Designing a nanobody against an Enterococcus N-6 DNA methylase

The target, an Enterococcus N-6 DNA methylase or possibly one domain of it: MSLEIENKTSGQFYTPYSISLLMAELTFHGQEKILQKQGWLGYYEPCCGSGSMIIAFAEVMKRNKYNYQKQLYVLCEDIDENCLLMTYIQLSLMGIDAICKVKNSLTLTEYSTWSTPVHHIYRKK

The starting binder, a nanobody of 113 residues: QVQLQESGGGLVQPGGSLRLSCAASGTTFWIGGVGWYRQAPGKERELVASIINGIRTKYAESVEGRFTISRDNVKNTLYLQMNSLKPEDTAMYYCRDMVLDSWGQGTQVTVSS

Structure prediction before any mutation:
Amino acid sequence: MSLEIENKTSGQFYTPYSISLLMAELTFHGQEKILQKQGWLGYYEPCCGSGSMIIAFAEVMKRNKYNYQKQLYVLCEDIDENCLLMTYIQLSLMGIDAICKVKNSLTLTEYSTWSTPVHHIYRKK
Amino acid sequence: QVQLQESGGGLVQPGGSLRLSCAASGTTFWIGGVGWYRQAPGKERELVASIINGIRTKYAESVEGRFTISRDNVKNTLYLQMNSLKPEDTAMYYCRDMVLDSWGQGTQVTVSS
Repeated sequence: MSLEIENKTSGQFYTPYSISLLMAELTFHGQEKILQKQGWLGYYEPCCGSGSMIIAFAEVMKRNKYNYQKQLYVLCEDIDENCLLMTYIQLSLMGIDAICKVKNSLTLTEYSTWSTPVHHIYRKK
Repeated sequence: QVQLQESGGGLVQPGGSLRLSCAASGTTFWIGGVGWYRQAPGKERELVASIINGIRTKYAESVEGRFTISRDNVKNTLYLQMNSLKPEDTAMYYCRDMVLDSWGQGTQVTVSS
């Protein structure tokens, strides 16, 4: 058996969903009073990957009887366009109000912006 | 739509301490991304400390171990406790909501003997 096949280094592993759910539970527990006070929350993910952290947070909101489609606003970023667009598609299908940017978080250089359909439906001024 | 107001700056001698406060109204930024930035004369604005999604904290190397970012969800207030202050910490300090890209007006911190 060769260990060389297993020694690849990659900075592009996705977070396992069970860990994403644990982090989402911890985050939500600390923020529920704010949500109850103002009716909505903003969620920022500077490296969204496959979107699992965002999706898990929305699921935790749903389990706690909140409407993530109206009460959650997301800004997510990733330098990898494929990851960002996969996240965009998933958030769009879930009806999450999000702005998704292909962006280098270190240099702050922005390459493209994608807004989910719900973002245009629920904006109020 | 969000209003951010910093306070707590002032003149302090080297080795002293200050606690900065940032009061927010009409905002959700405490779960998203919030932080403290500073800008010294003639320099670019730099990140000092941040909290991402309520639990992920980050500090600039130059302040790690001396500064502590925290927040009070009941008062909707972000804090920066600054200990062991040095002359190079002299700057205008700004509070920022990273989701809304909103900034306060700043509070001056001056460290001099």

The site centred on a target strand running from Leu41 to Tyr44, with helical residues Gln31 and Gln38 nearby. The binder's CDR1 lay along one end of this strand, while CDR2 and CDR3 met at target Tyr44. All structures and outcomes here came from computation, and none was confirmed by experiment. Numbering is sequential along each chain, with no antibody scheme applied.

T28Q/G33F was predicted to render the binder less potent at binding than the starting design. In CDR1, Thr28 had rested against target Gln38, and Gly33 had grazed target Tyr44. The variant could not be placed reliably on the target. A phenyl ring may have been too bulky at position 33, though the changes were not separated. Both were dropped.

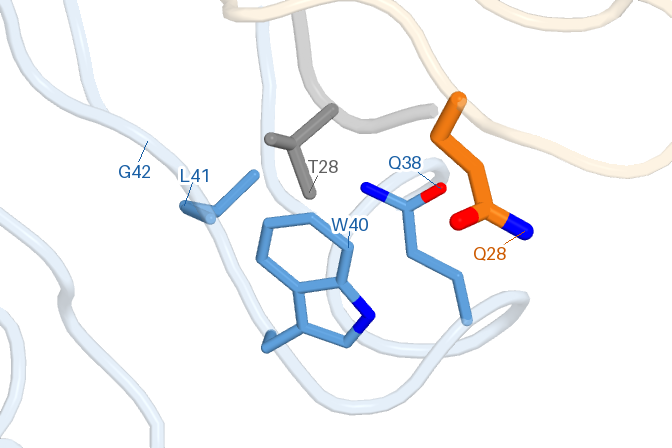
T28Q with the variant overlaid on the earlier pose, showing the old side chain in gray, the new in orange, and target Gln38, Trp40, Leu41 and Gly42 in blue. Each close-up shows one of several predicted models, with close polar atoms joined by dashes; only those that persist from model to model count as bonds in the text.

Introducing T28P/V99F raised predicted binding. In CDR3, Val99 had leaned on target Tyr44, whereas Phe99 spread across target Gly42, Tyr43, Tyr73, Val74 and Leu75. Pro28 only brushed target Gln38. A ring covering this largely nonpolar patch was the likelier source of the gain, although proline may also have stiffened CDR1. This variant became the running best.

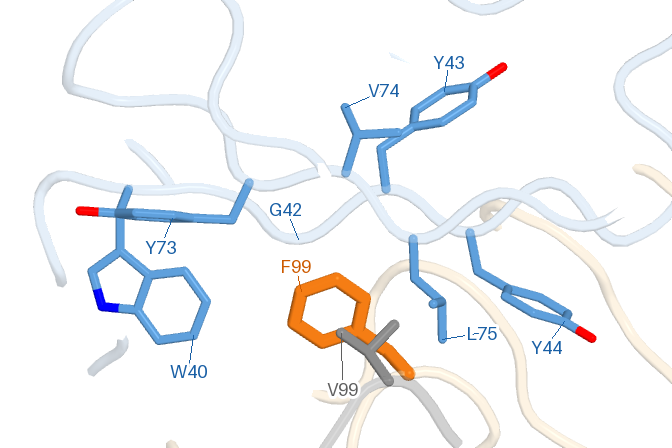
V99F beside target Gly42, Tyr43, Tyr44, Tyr73, Val74 and Leu75.

One would expect the F99A variant to bind far more weakly than the running best. With the ring over target Tyr43, Tyr73 and Leu75 cut back to a methyl group, no dependable pose emerged. This suggested that the interface relied on the surface the ring buried, and Phe99 stayed.

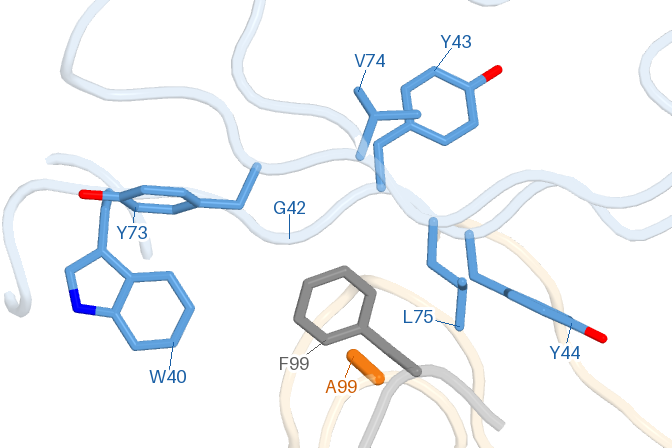
F99A with target Tyr43, Tyr73, Val74 and Leu75.

With N53S/R56Q engineered into CDR2, the binder was modelled as a looser partner. Asn53 had hydrogen-bonded to target Tyr43 and the Tyr44 backbone, and Arg56 had formed a salt bridge with target Glu45. In a shifted pose, Ser53 bonded to target Thr27 and Glu45 instead, while neutral Gln56 kept only a contact with target Met23. Either loss could have been responsible, and neither change was kept.

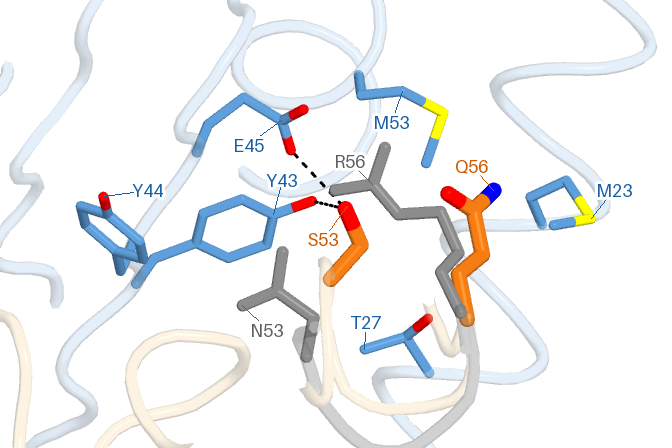
N53S/R56Q near target Met23, Thr27, Tyr43, Tyr44 and Glu45.

The computed estimate was that F29G/I31N strengthened binding. The binder's Ile31 had sat against target Gln31, Leu41 and Gly42. Asn31 touched target Ile34 and added hydrogen bonds to target Gln31 and the Gly42 backbone, so a small amide seemed to suit these polar groups. Phe29 had only skimmed target Ile34, and Gly29 made no lasting contact, though it may have let the loop settle. The pair was carried into the running best.

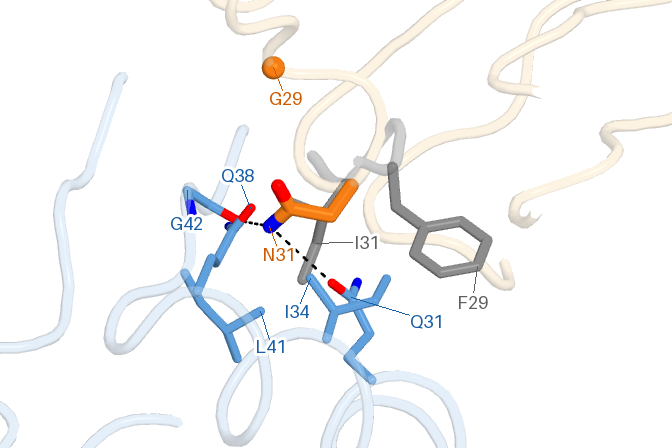
F29G/I31N near target Gln31, Ile34, Leu41 and Gly42.

N31H/I52Y was predicted to make the binder far less potent at binding. His31 gave up the asparagine's hydrogen bonds and turned to target Gln38 and Trp40. In CDR2, Tyr52 met target Glu45 and Pro46, where Ile52 had lain on Tyr44, and the binder's Arg56 lost its salt bridge. Either larger side chain may have disturbed the fit, and both were discarded.

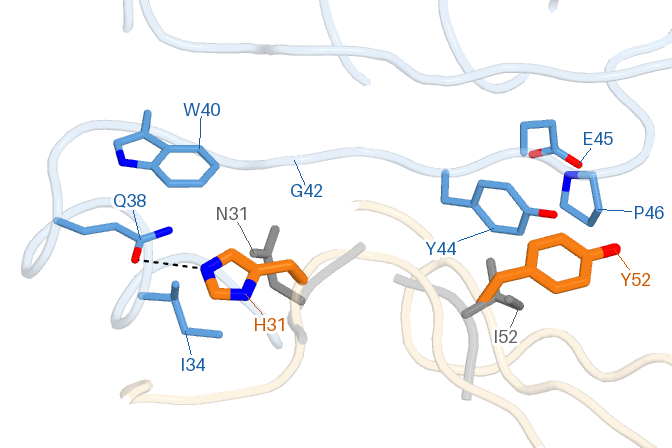
N31H/I52Y among target Gln38, Trp40, Gly42, Tyr44, Glu45 and Pro46.

Introducing R96W increased computed binding. Arg96, at the base of CDR3, had stood near target Lys103, which is also positively charged. Trp96 instead lay against target Tyr44 and Leu75, probably both relieving repulsion and burying nonpolar surface. The binder's framework Tyr37 gained contact with target Leu108, while Phe99 left target Gly42 and Tyr43 and was now seated on Trp40 and Tyr73. The change joined the running best.

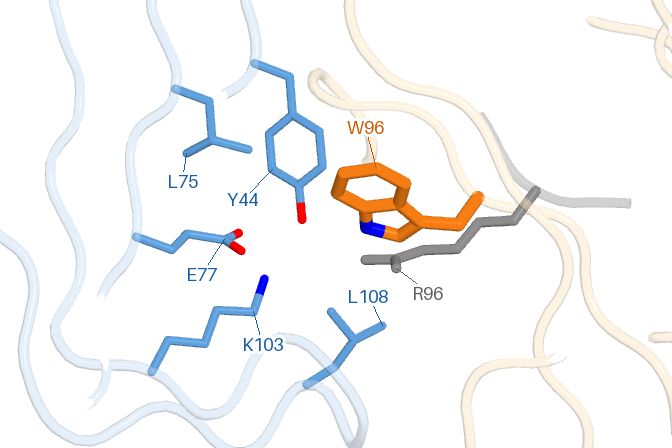
R96W with target Tyr44, Leu75, Lys103 and Leu108.

The P28V/G32N variant was expected to bind much more weakly than the running best. Val28 grazed target Trp40 just as proline had, and Asn32 brushed only Gly42, where glycine had skimmed target Gly42 to Tyr44. These faint contacts did not explain so large a drop. Proline and glycine both have unusual backbone preferences, so the shape of CDR1 may have suffered. Neither change was retained.

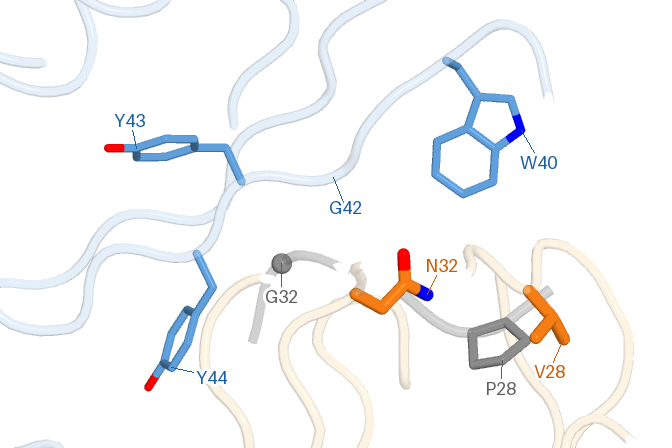
P28V/G32N beside target Trp40, Gly42, Tyr43 and Tyr44.

Given I52F, the binder became a far looser partner in the prediction. Phe52 touched the same target residues as Ile52, namely Tyr44 and Pro46, but the pose moved and the binder's Asn31 lost its hydrogen bonds to target Gln31. The ring apparently could not fit without displacing the binder, in line with the earlier Tyr52 variant. Ile52 remained.

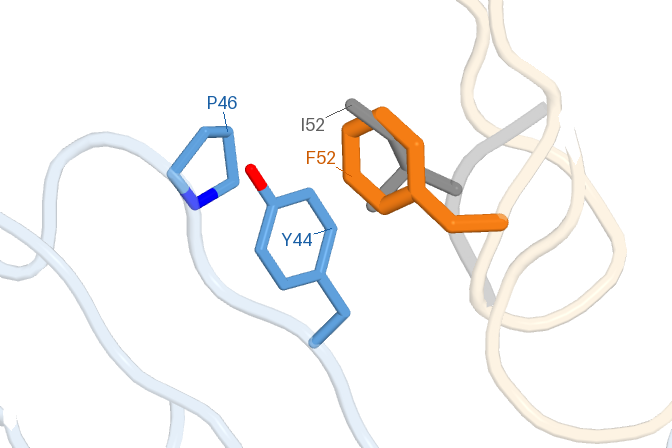
I52F against target Tyr44 and Pro46.

The modelling suggested that N31I/M98Y greatly weakened binding. Ile31 kept the asparagine's nonpolar contacts with target Gln31, Ile34 and Leu41 but none of its hydrogen bonds. In CDR3, Met98 had fitted among target Gly42, Tyr43, Val74 and Leu75, whereas Tyr98 lay on Tyr44. The pose shifted, and the binder's Trp96 came off target Tyr44 and Leu75. The loss could not be assigned to one change, and both were dropped.

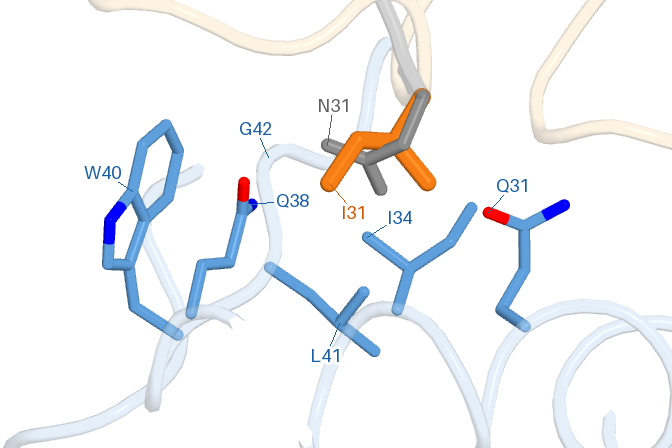
N31I near target Gln31, Ile34, Leu41 and Gly42.

N53I was predicted to leave the binder far less potent at binding. Ile53 reached target Thr27, Gln31, Tyr43 and Phe57, but lacked the asparagine's hydrogen bonds to target Gln31 and the Tyr44 backbone. The binder's Asn31 also loosened its hold on target Gln31. Added nonpolar contact seemed a poor substitute for those bonds, even though the backbone of binder Ile52 now paired with target Tyr44. Asn53 was kept.

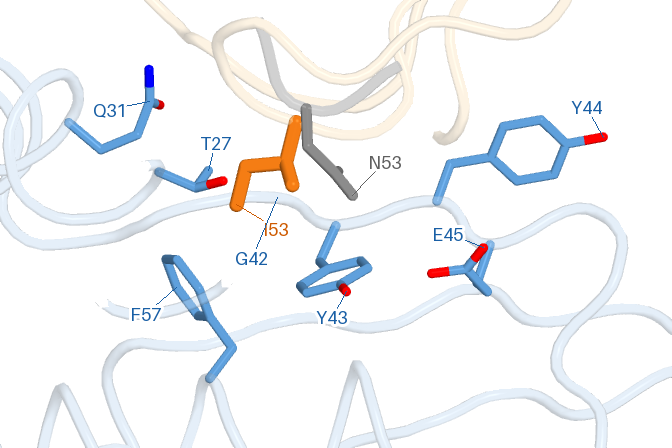
N53I among target Thr27, Gln31, Tyr43, Tyr44 and Phe57.

Introducing G33V sharply lowered predicted binding. Gly33 had made only glancing contact with target Tyr44, yet with valine there the binder found no convincing placement. A branched side chain probably crowded the tyrosine or distorted CDR1, which would also fit the earlier Phe33 variant. The glycine stayed.

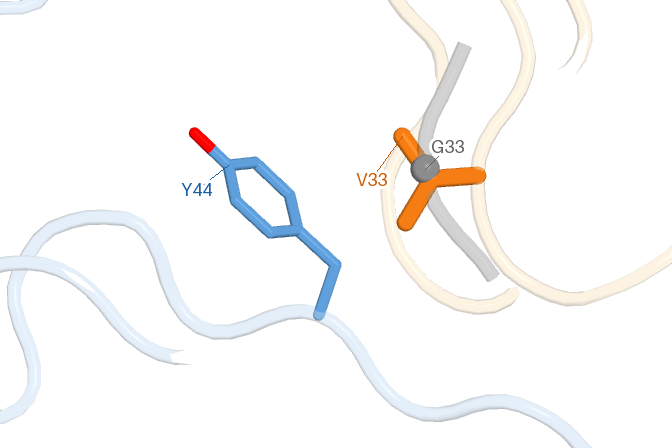
G33V next to target Tyr44.

One would expect N53I/K58L to bind far more weakly than the running best. Ile53 again traded hydrogen bonds for nonpolar contacts. Further along CDR2, Lys58 had brushed target Leu106, and Leu58 settled on target Pro46. The pose changed, with the binder's Asn31 bonding to target Gln38 and Trp40 in place of Gln31. Since N53I alone had a similar outcome, K58L offered no evident rescue, and the pair was set aside.

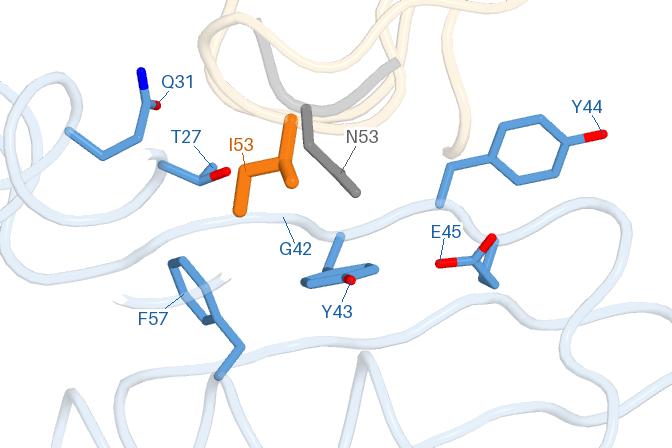
N53I with target Thr27, Gln31, Tyr43, Tyr44 and Phe57.

With N53M built in, the binder was computed to be a much looser partner. Met53 touched the same target residues as Ile53 and preserved the backbone hydrogen bond to target Gln31, but it too lacked the bond to the Tyr44 backbone. Every replacement at this position had lost that bond, which pointed to the asparagine's amide as the needed feature. The running best was unchanged.

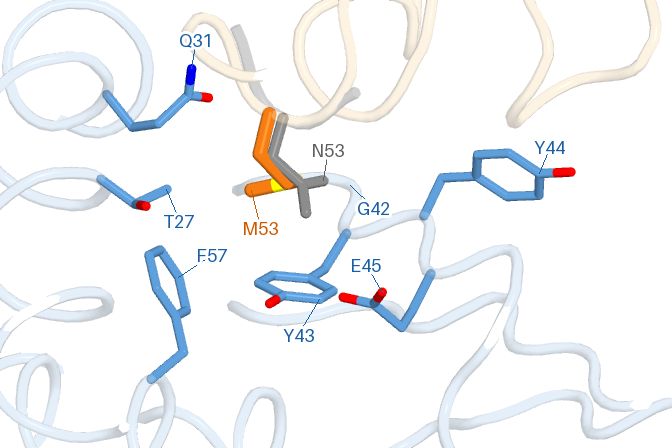
N53M beside target Thr27, Gln31, Tyr43, Tyr44 and Phe57.

The prediction was that F99L weakened binding considerably. Phe99 had contacted target Trp40 and Tyr73. Leu99 kept Trp40 but exchanged Tyr73 for Gly42 and Leu75, and the binder's Trp96 lost target Tyr44 and Leu75. Nonpolar character alone seemed insufficient, perhaps because a flat ring suited the aromatic neighbours and held CDR3 in position. Phe99 was retained.

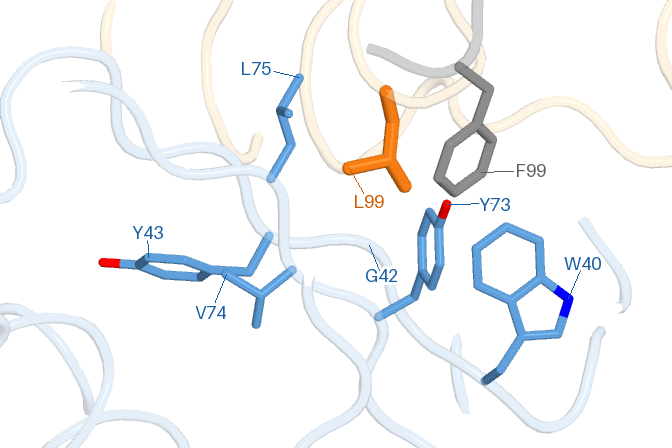
F99L near target Trp40, Gly42, Tyr73 and Leu75.

M98Y/F99A was expected to render the binder much less potent at binding. Tyr98 touched target Gly42, Tyr44 and Leu75 but missed the methionine's contacts with Tyr43 and Val74, while Ala99 held on to nothing. A ring at position 98 apparently could not replace the one at 99. F99A had already been costly alone, so the tyrosine's own effect remained unclear. Neither change was adopted.

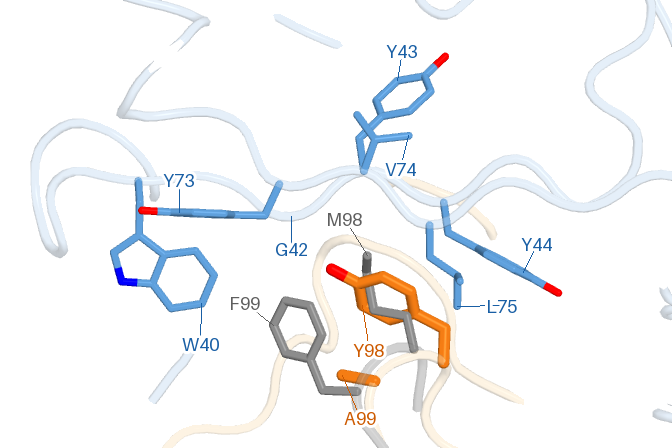
M98Y/F99A with target Trp40, Gly42, Tyr43, Tyr44, Tyr73, Val74 and Leu75.

Introducing G33Q/F99L greatly reduced modelled binding. Gln33 put a long side chain where glycine had skimmed target Tyr44, and Leu99 removed the ring from target Trp40 and Tyr73. No trustworthy pose resulted. F99L alone had still yielded one, so crowding at position 33 plausibly added to the damage. Both changes were dropped.

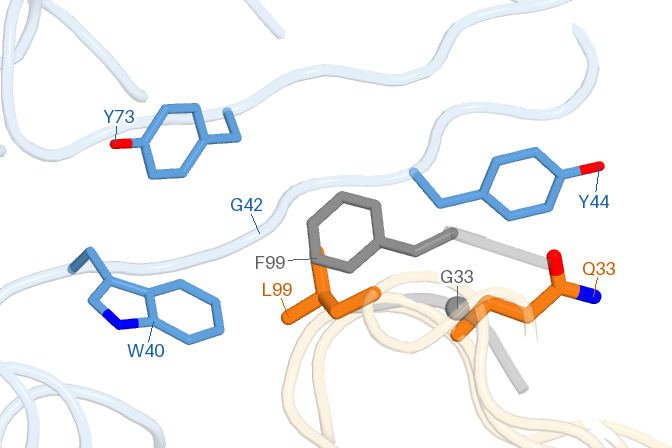
G33Q/F99L near target Trp40, Gly42, Tyr44 and Tyr73.

The P28F/G33A variant was predicted to bind far more weakly than the running best. Phe28 pressed on target Trp40 and Ala33 on target Tyr44, where the original residues had made only light contact. However, the pose shifted and the binder's Asn31 lost its hydrogen bonds to target Gln31. Even a methyl group may have been too much at position 33, although Phe28 could also have moved the loop. The pair was not kept.

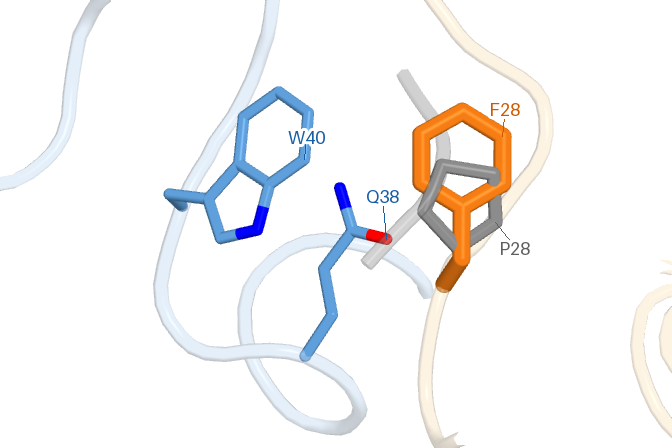
P28F with target Gln38 and Trp40, the old binder being overlaid on the new pose.

The best design overall was the one reached with R96W, carrying T28P/F29G/I31N/R96W/V99F. It was predicted to bind far better than the start, and its interface was modelled with confidence.

Its sequence: QVQLQESGGGLVQPGGSLRLSCAASGTPGWNGGVGWYRQAPGKERELVASIINGIRTKYAESVEGRFTISRDNVKNTLYLQMNSLKPEDTAMYYCWDMFLDSWGQGTQVTVSS

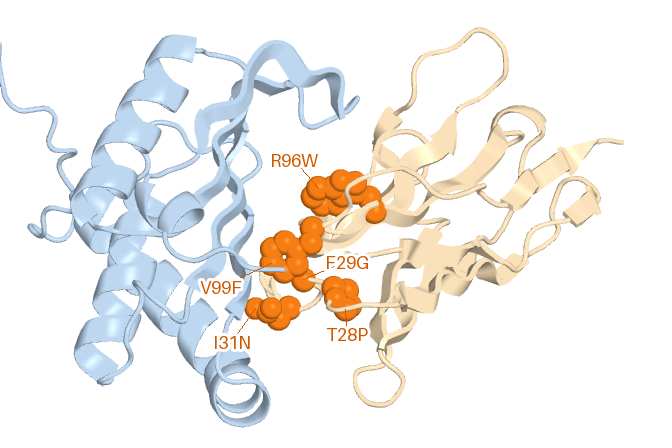
The whole final complex, with the target in pale blue, the binder in pale orange, and side chains that differ from the start as orange spheres.

For this target, the predictions favored a binder that combined small polar anchors with a nonpolar CDR3. The anchors were binder Asn31 and Asn53, which hydrogen-bonded to target Gln31 and to the strand backbone at Gly42 and Tyr44. In CDR3, the preferred residues were aromatic: Trp96 over target Tyr44 and Leu75, and Phe99 against target Trp40 and Tyr73. Flexible Met98 filled the patch around target Val74, though it was never changed alone. Ile52 suited target Tyr44 and Pro46, and the binder's framework added contacts along target Ser105 to Leu108.

The predictions argued against a positive charge at binder position 96, a ring at 52, a nonpolar side chain at 53, and a smaller aliphatic one at 99. They also favored leaving Gly33 without a side chain and, on the weaker evidence of paired changes, keeping Pro28, Gly29, Gly32 and Arg56. Extra contact generally did not pay when it came at the cost of the two asparagines' hydrogen bonds.